# Nanobody design review: a DUF6922 domain-containing protein from Sporomusaceae

Target, the DUF6922 domain-containing protein: MAQARLPERMKRLFWDVDFASVNCHLHRDFIVERVLNMGDMEDLAWLWRTFTAAEICQVVRTSRRLTKKTARCWQAFFGLAEEEMACFGRYSTQIDGIY

Starting nanobody, numbered sequentially along the chain: QVQLQESGGGLVQPGGSLRLSCAASGRTLSNYIPSWFRQAPGKEREFVAVAAKNAGYSFYADSVQGRFTVSRDDAKNTVYLQMNSLKPEDTAVYYCAIQHPYKPSPDYVYWGQGTQVTVSS

Modelled complex:
Amino acid sequence: MAQARLPERMKRLFWDVDFASVNCHLHRDFIVERVLNMGDMEDLAWLWRTFTAAEICQVVRTSRRLTKKTARCWQAFFGLAEEEMACFGRYSTQIDGIY
Amino acid sequence: QVQLQESGGGLVQPGGSLRLSCAASGRTLSNYIPSWFRQAPGKEREFVAVAAKNAGYSFYADSVQGRFTVSRDDAKNTVYLQMNSLKPEDTAVYYCAIQHPYKPSPDYVYWGQGTQVTVSS
């Protein structure tokens, strides 16, 4: 079983919850979002060691909580279209699609 | 089936340089995220570097930032790790990995067999 518990130094990123209860298996999306938004390079190294590219990319695509700067950075990294990312929002119309 | 073959490891003095190569076969690299990891004896495998799907973006562990450069040559289906200013702490088996960014199954994460890098005076 891989590491379920976060490194102690990461407690600084999870000030708003009980850090001891944060778990890599149960809270993946929450952890990934926080590290992508606020982590330093050591936190990012841990992220890439802990989760697969697909898991990280899925969070990048589906999260609505990434800052615009973070979303643009990872959009470029993964080569994602804006339409693939929840953070950029999409509008649709009933007719032909204005967009 | 994807196969990854690392090469370029060896013995080098502190301050020296090595260039690791990872040749992929069975699939093109253009749809994958290549990365390098390393494992020293008695330690957990650690992240070294990841290259973006698109050129120009890479992330590095703090311990190698500024000294190592990951790159990809999609025409040759090969990933490189240029290691400069090597230190004894860089001694490890280096593994190449490629991962599909959209397919979450473990069957889309591929690892090489590893190449030994030893930095010793």
């Amino acid at each position: 079983m891989a590491q379920a518990r976060l490194p102690e130094r990461m407690k600084r990123l999870f000030w708003d919850v009980d850090f001891a209860s944060v778990n890599c298996h149960l809270h993946r999306d929450f952890i990934v979002e926080r590290v992508l938004n606020m982590g330093d390079m050591e936190d990012l190294a841990w992220l890439w060691r802990t989760f697969t590219a697909a898991e990280i990319c899925q969070v990048v695509r589906t999260s609505r909580r990434l800052t615009k700067k973070t979303a643009r950075c990872w959009q470029a990294f993964f080569g994602l279209a804006e339409e693939e990312m929840a953070c950029f929002g999409r509008y649709s119309t009933q007719i032909d699609g204005i967009y | 089936q994807v196969q990854l073959q690392e090469s370029g490891g060896g013995l080098v003095q502190p301050g020296g340089s090595l260039r690791l190569s990872c040749a992929a076969s069975g699939r093109t690299l253009s749809n994958y995220i290549p990365s390098w990891f390393r494992q020293a004896p008695g330690k957990e495998r650690e992240f070294v570097a990841v290259a973006a799907k698109n050129a120009g973006y890479s992330f590095y562990a703090d311990s190698v930032q500024g000294r190592f450069t990951v790159s990809r040559d999609d025409a040759k289906n090969t990933v490189y790790l240029q290691m400069n200013s090597l230190k004894p702490e860089d001694t490890a088996v280096y593994y190449c990995a490629i991962q599909h960014p959209y397919k979450p199954s473990p069957d889309y994460v591929y690892w090489g067999q590893g190449t030994q890098v030893t930095v010793s005076s």

All structures and outcomes here are computed predictions, not measurements.

## K53L

The consequence of K53L is much weaker predicted binding, with no reliable pose. In the starting design, CDR2 residue Lys53 forms a backbone-to-backbone hydrogen bond with target Phe77 and rests against Phe78. Leucine could make the same bond, so the contacts do not explain the loss.

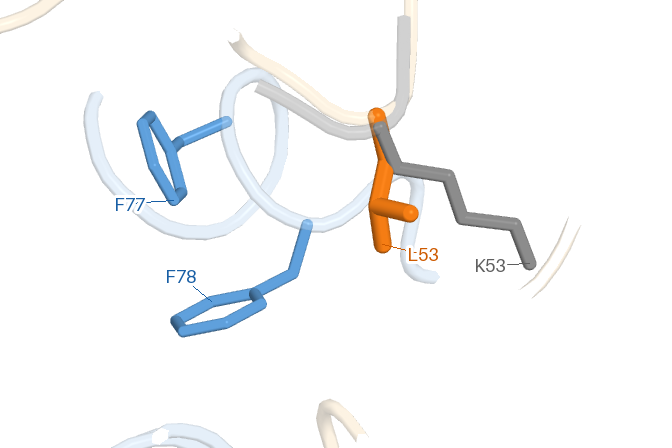
K53L overlaid on the earlier pose near target Phe77 and Phe78, with the old side chain gray, the new one orange and target residues blue. Dashes in these pictures mark polar contacts in a single prediction; a bond that most other predictions lack is treated as absent in the text.

## A52G

For A52G, the computed binding call is far weaker than the starting design, and placement becomes uncertain. Ala52 in CDR2 sets its methyl against target Phe77. Glycine removes that contact and loosens the backbone, which this design may be unable to absorb.

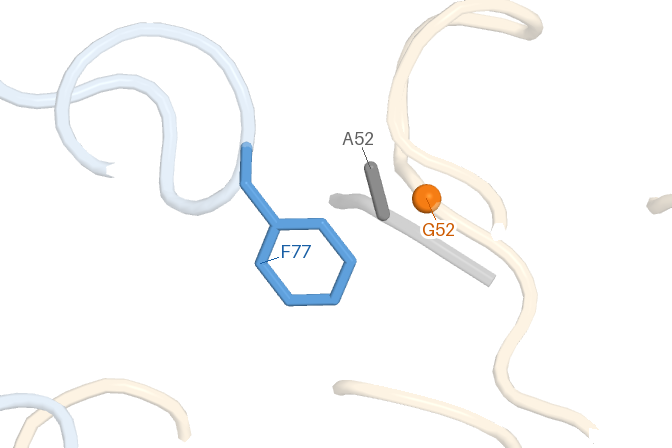
A52G overlaid on the earlier pose beside target Phe77.

## V50L

What V50L does to predicted binding is weaken it sharply, leaving no dependable pose. Val50 in CDR2 lies against target Trp48 and Phe77. Leucine is also hydrophobic but reaches farther, so it may crowd these rings.

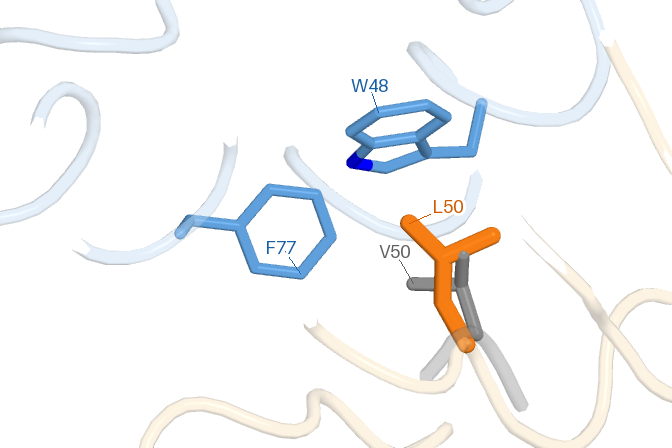
V50L with target Trp48 and Phe77.

## Q99L

Q99L brings a large drop in predicted binding and an unresolved pose. Gln99 in CDR3 contacts target Thr52 and Ala53 and hydrogen-bonds to the latter's backbone. Leucine's side chain cannot form that bond, a plausible cause of the loss.

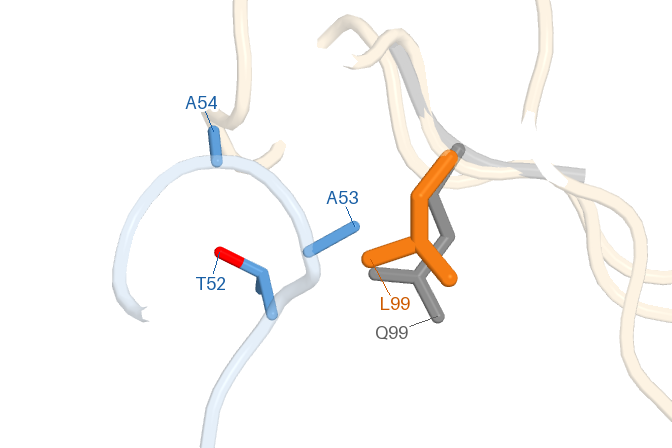
Q99L overlaid on the earlier pose near target Thr52, Ala53 and Ala54.

## A52I

The call on A52I is much weaker modelled binding, without a trustworthy pose. Branched isoleucine may need more room than alanine's methyl occupies against target Phe77. The starting design remains the best design so far.

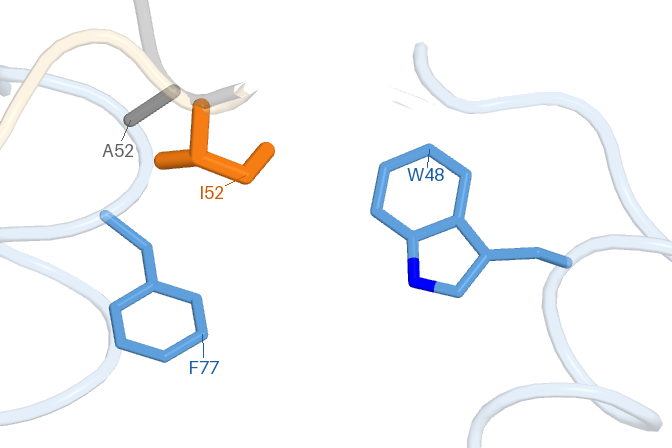
A52I with target Trp48 and Phe77.

## P104D

P104D strengthens predicted binding. Pro104 in CDR3 only grazes target Ala54, whereas aspartate packs against it, although this puts a negative charge near target Glu55. Closer packing or a less constrained loop may outweigh the repulsion. This variant becomes the best design so far.

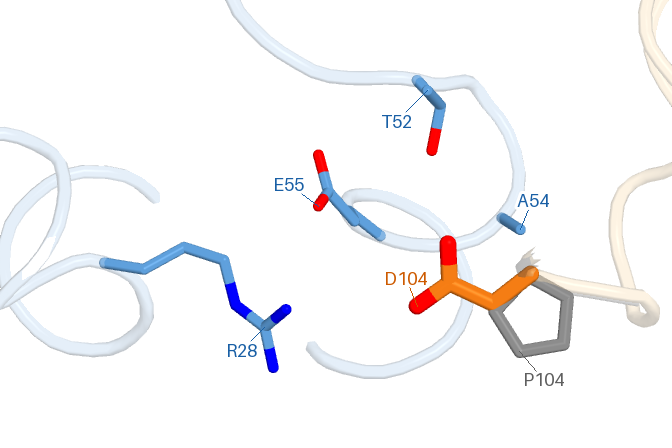
P104D with target Arg28, Thr52, Ala54 and Glu55.

## A52N

The consequence of A52N is far weaker predicted binding than the P104D design, with no convincing pose. Asparagine brings a larger, polar group to where alanine meets target Phe77. Together with isoleucine, this suggests that extra bulk fits poorly, whatever its polarity.

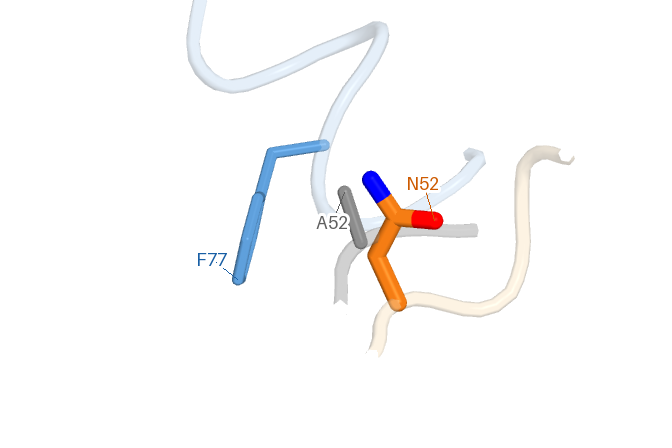
A52N beside target Phe77.

## N54I

For N54I, computed binding is about level with the best design so far. Asn54 in CDR2 touches target Ala76 and hydrogen-bonds to its backbone. Isoleucine keeps only the packing, so the bond appears dispensable or offset by the nonpolar contact. Asn54 stays.

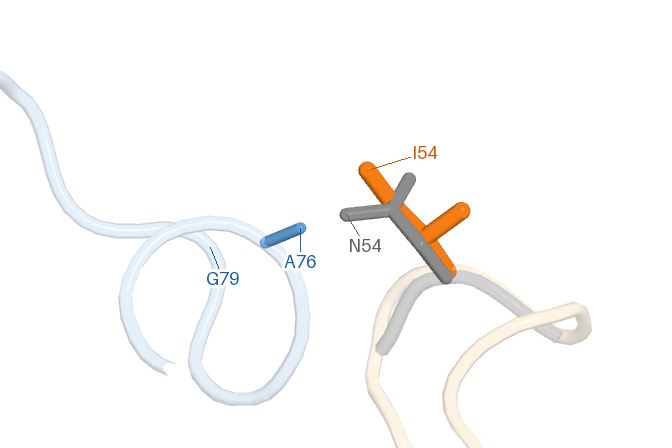
N54I with target Ala76 and Gly79.

## Y102H

Y102H leaves predicted binding essentially as it is. Tyr102 in CDR3 leans on target Arg61 and hydrogen-bonds to Glu84. The shorter histidine only brushes those residues and target Ala54, Cys57 and Leu80, suggesting that the bond is not essential. The mutation is not carried forward.

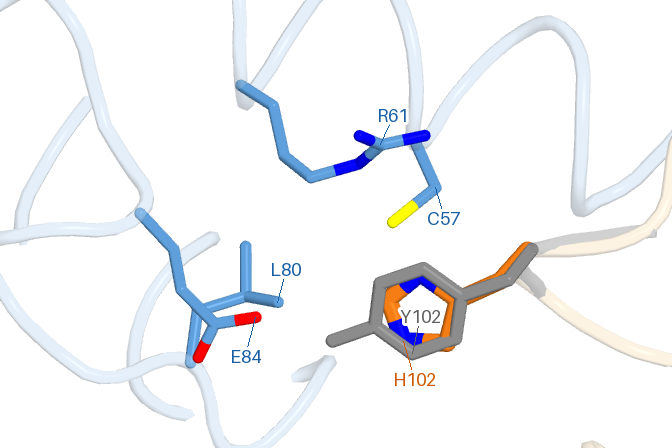
Y102H with target Cys57, Arg61, Leu80 and Glu84.

## F59V

F59V results in much weaker predicted binding. In the best design so far, CDR2 residue Phe59 spans target Met41, Leu44, Trp48, Trp74 and Phe77. Valine reaches only Leu44, so it probably leaves this hydrophobic patch underfilled.

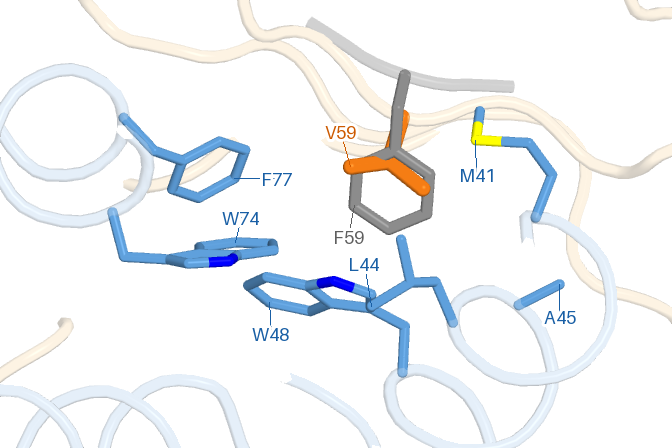
F59V with target Met41, Leu44, Ala45, Trp48, Trp74 and Phe77.

## Y102M

The computed call for Y102M is far weaker binding, with no settled pose. Methionine gives up both the ring against target Arg61 and the hydroxyl that bonds to Glu84. Since histidine is tolerated, this charged site may prefer a polar ring to a flexible, nonpolar chain.

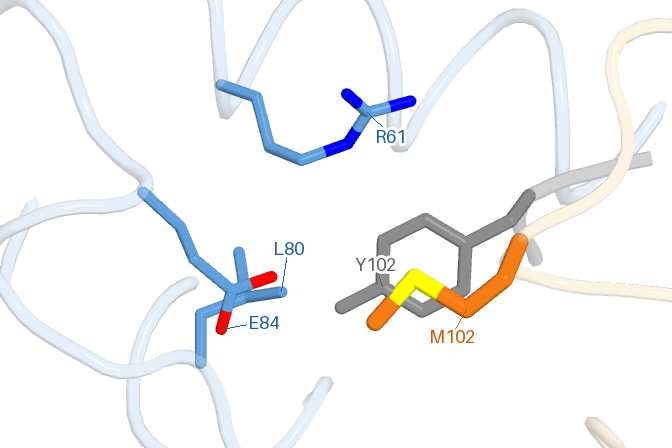
Y102M overlaid on the earlier pose near target Arg61, Leu80 and Glu84.

## V50W

What V50W does to predicted binding is weaken it severely, and the nanobody cannot be placed reliably. Tryptophan is much larger than the valine that fits against target Trp48 and Phe77. As with leucine, crowding is a likely explanation.

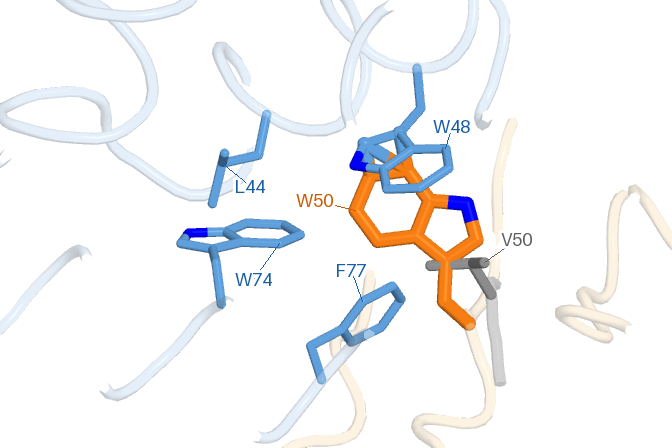
V50W with target Leu44, Trp48, Trp74 and Phe77.

## F59E

The consequence of F59E is a large loss of predicted binding and no credible pose. Glutamate replaces the ring lying among target Met41, Leu44 and nearby aromatics with a charge, which is probably costly to bury. The P104D design remains the best design so far.

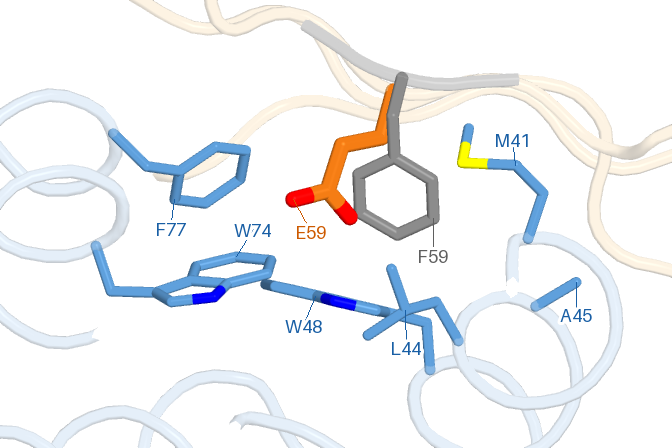
F59E overlaid on the earlier pose near target Met41, Leu44, Ala45, Trp48, Trp74 and Phe77.

## P101R

For P101R, computed binding improves on the best design so far. Pro101 in CDR3 rests on target Cys57 and Phe78. Arginine keeps the Phe78 contact and hydrogen-bonds to the backbones of target Phe78 and Gly79, a good use of its hydrogen-bond donors.

Its neighbors gain contacts too. Binder His100 forms a backbone-to-backbone bond with target Ala54, while binder Asp104 hydrogen-bonds to target Thr52 and packs against Glu55. The benefit may therefore come from the whole loop seating better. P101R is carried forward with P104D.

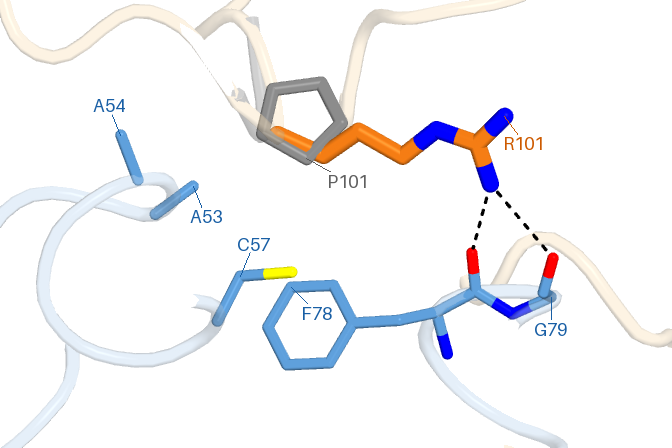
P101R with target Ala53, Ala54, Cys57, Phe78 and Gly79.

## A52G on P101R+P104D

This time A52G leaves predicted binding about the same. Glycine makes only glancing contact with target Phe77, and packing is lost between binder Asn54 and target Ala76, binder Arg101 and target Phe78, and binder Asp104 and target Glu55. The improved CDR3 may now compensate for a loss the starting design could not bear. Ala52 stays.

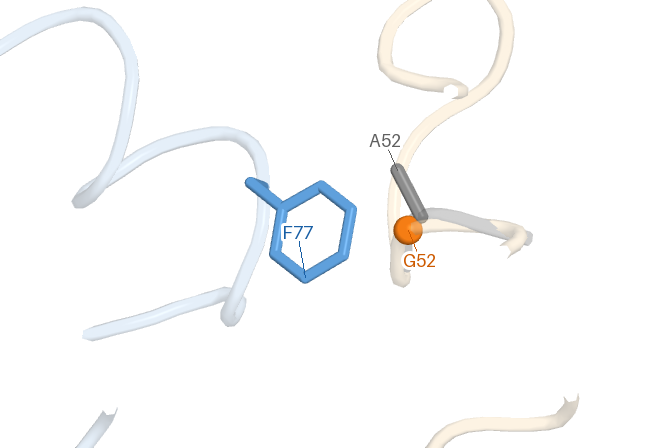
A52G beside target Phe77.

## K53L on P101R+P104D

K53L now preserves predicted binding. Like lysine, leucine makes the backbone bond to target Phe77 and lies against Phe78 and Gly79. Lysine's charge thus seems unnecessary here, and the earlier loss may reflect a more fragile starting interface. Lys53 is retained.

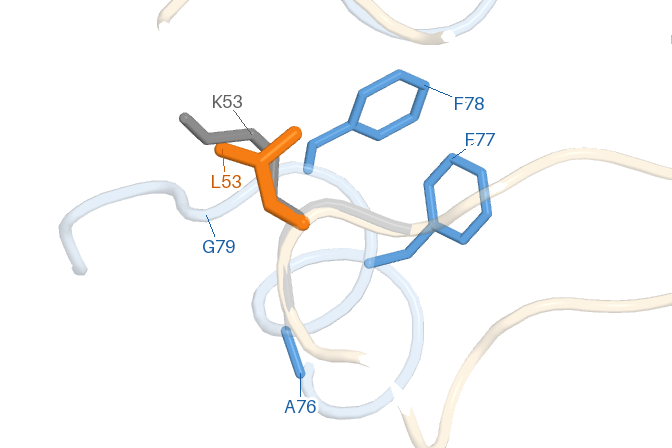
K53L with target Ala76, Phe77, Phe78 and Gly79.

## S35I

The computed call for S35I is stronger binding than the best design so far. Ser35 in CDR1 scarcely reaches target Trp48, whereas isoleucine packs against it, giving the indole a nonpolar partner. Binder Asp104 also gains a salt bridge with target Arg28.

In exchange, binder Phe59 loses contact with target Trp74 and Phe77, and binder Gln99 stops packing on target Ala53. The gain may reflect this wider adjustment as well as the new packing. S35I joins P101R+P104D.

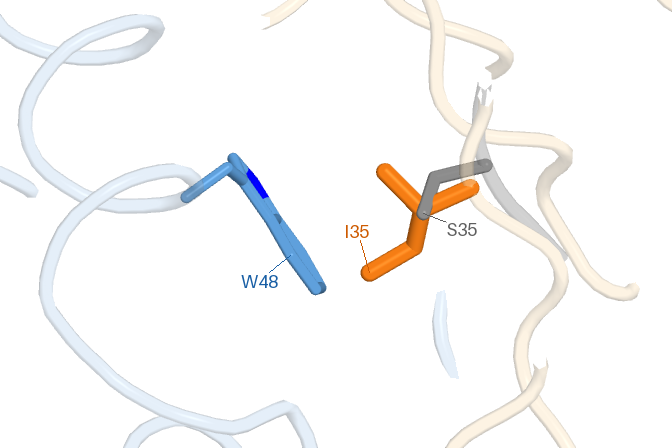
S35I beside target Trp48.

## F59Y

What F59Y does to predicted binding is leave it roughly unchanged. Phe59 now contacts target Met41, Leu44 and Ala45, and tyrosine trades Ala45 for Trp74 and Phe77. Binder Phe37 gains contact with target Arg49, while binder Tyr57 loses target Cys73. Either ring appears to cover this patch adequately, and Phe59 stays.

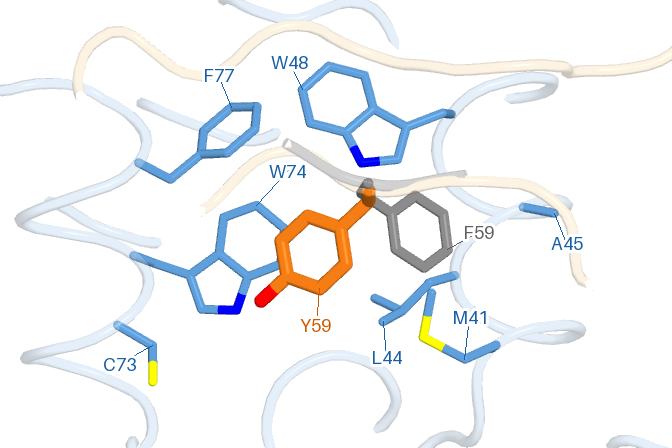
F59Y with target Met41, Leu44, Ala45, Trp48, Cys73, Trp74 and Phe77.

## The final design and what the target wants

The best design overall is S35I+P101R+P104D, with a confidently modelled interface and far stronger predicted binding than the start.

Final sequence: QVQLQESGGGLVQPGGSLRLSCAASGRTLSNYIPIWFRQAPGKEREFVAVAAKNAGYSFYADSVQGRFTVSRDDAKNTVYLQMNSLKPEDTAVYYCAIQHRYKDSPDYVYWGQGTQVTVSS

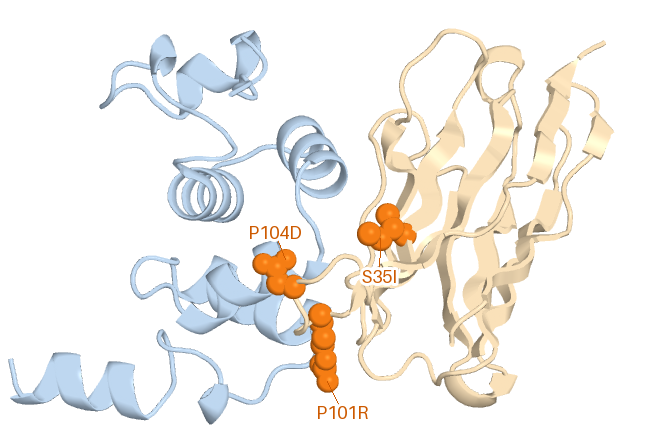
The final complex, with the target pale blue, the binder pale orange and the side chains of S35I+P101R+P104D as orange spheres.

The predictions favor closely fitted nonpolar side chains around target Trp48, Phe77 and Phe78. On the binder, that means isoleucine at 35, valine at 50 and a small residue at 52, with alanine the safer choice. Position 59 favors phenylalanine or tyrosine against target Met41 and Leu44. Binder Ile33, Phe47 and Tyr57 also line this hydrophobic surface, but no variant tests them.

Around that core, the predictions favor hydrogen bonds to the target's backbone, made by the side chains of binder Gln99 and Arg101 and the main chain at 53 and 100. Aspartate suits binder position 104, where it pairs with target Arg28 in the final model despite nearby Glu55. Position 102 accepts the polar rings of tyrosine and histidine. Position 54 tolerates isoleucine, and position 53 tolerates leucine in the P101R+P104D design.

The predictions argue against larger side chains at binder positions 50 and 52, a small or acidic residue at 59, leucine at 99 and methionine at 102. They also show that tolerance depends on the rest of the design, since A52G and K53L are very costly at the start and about neutral once CDR3 is improved.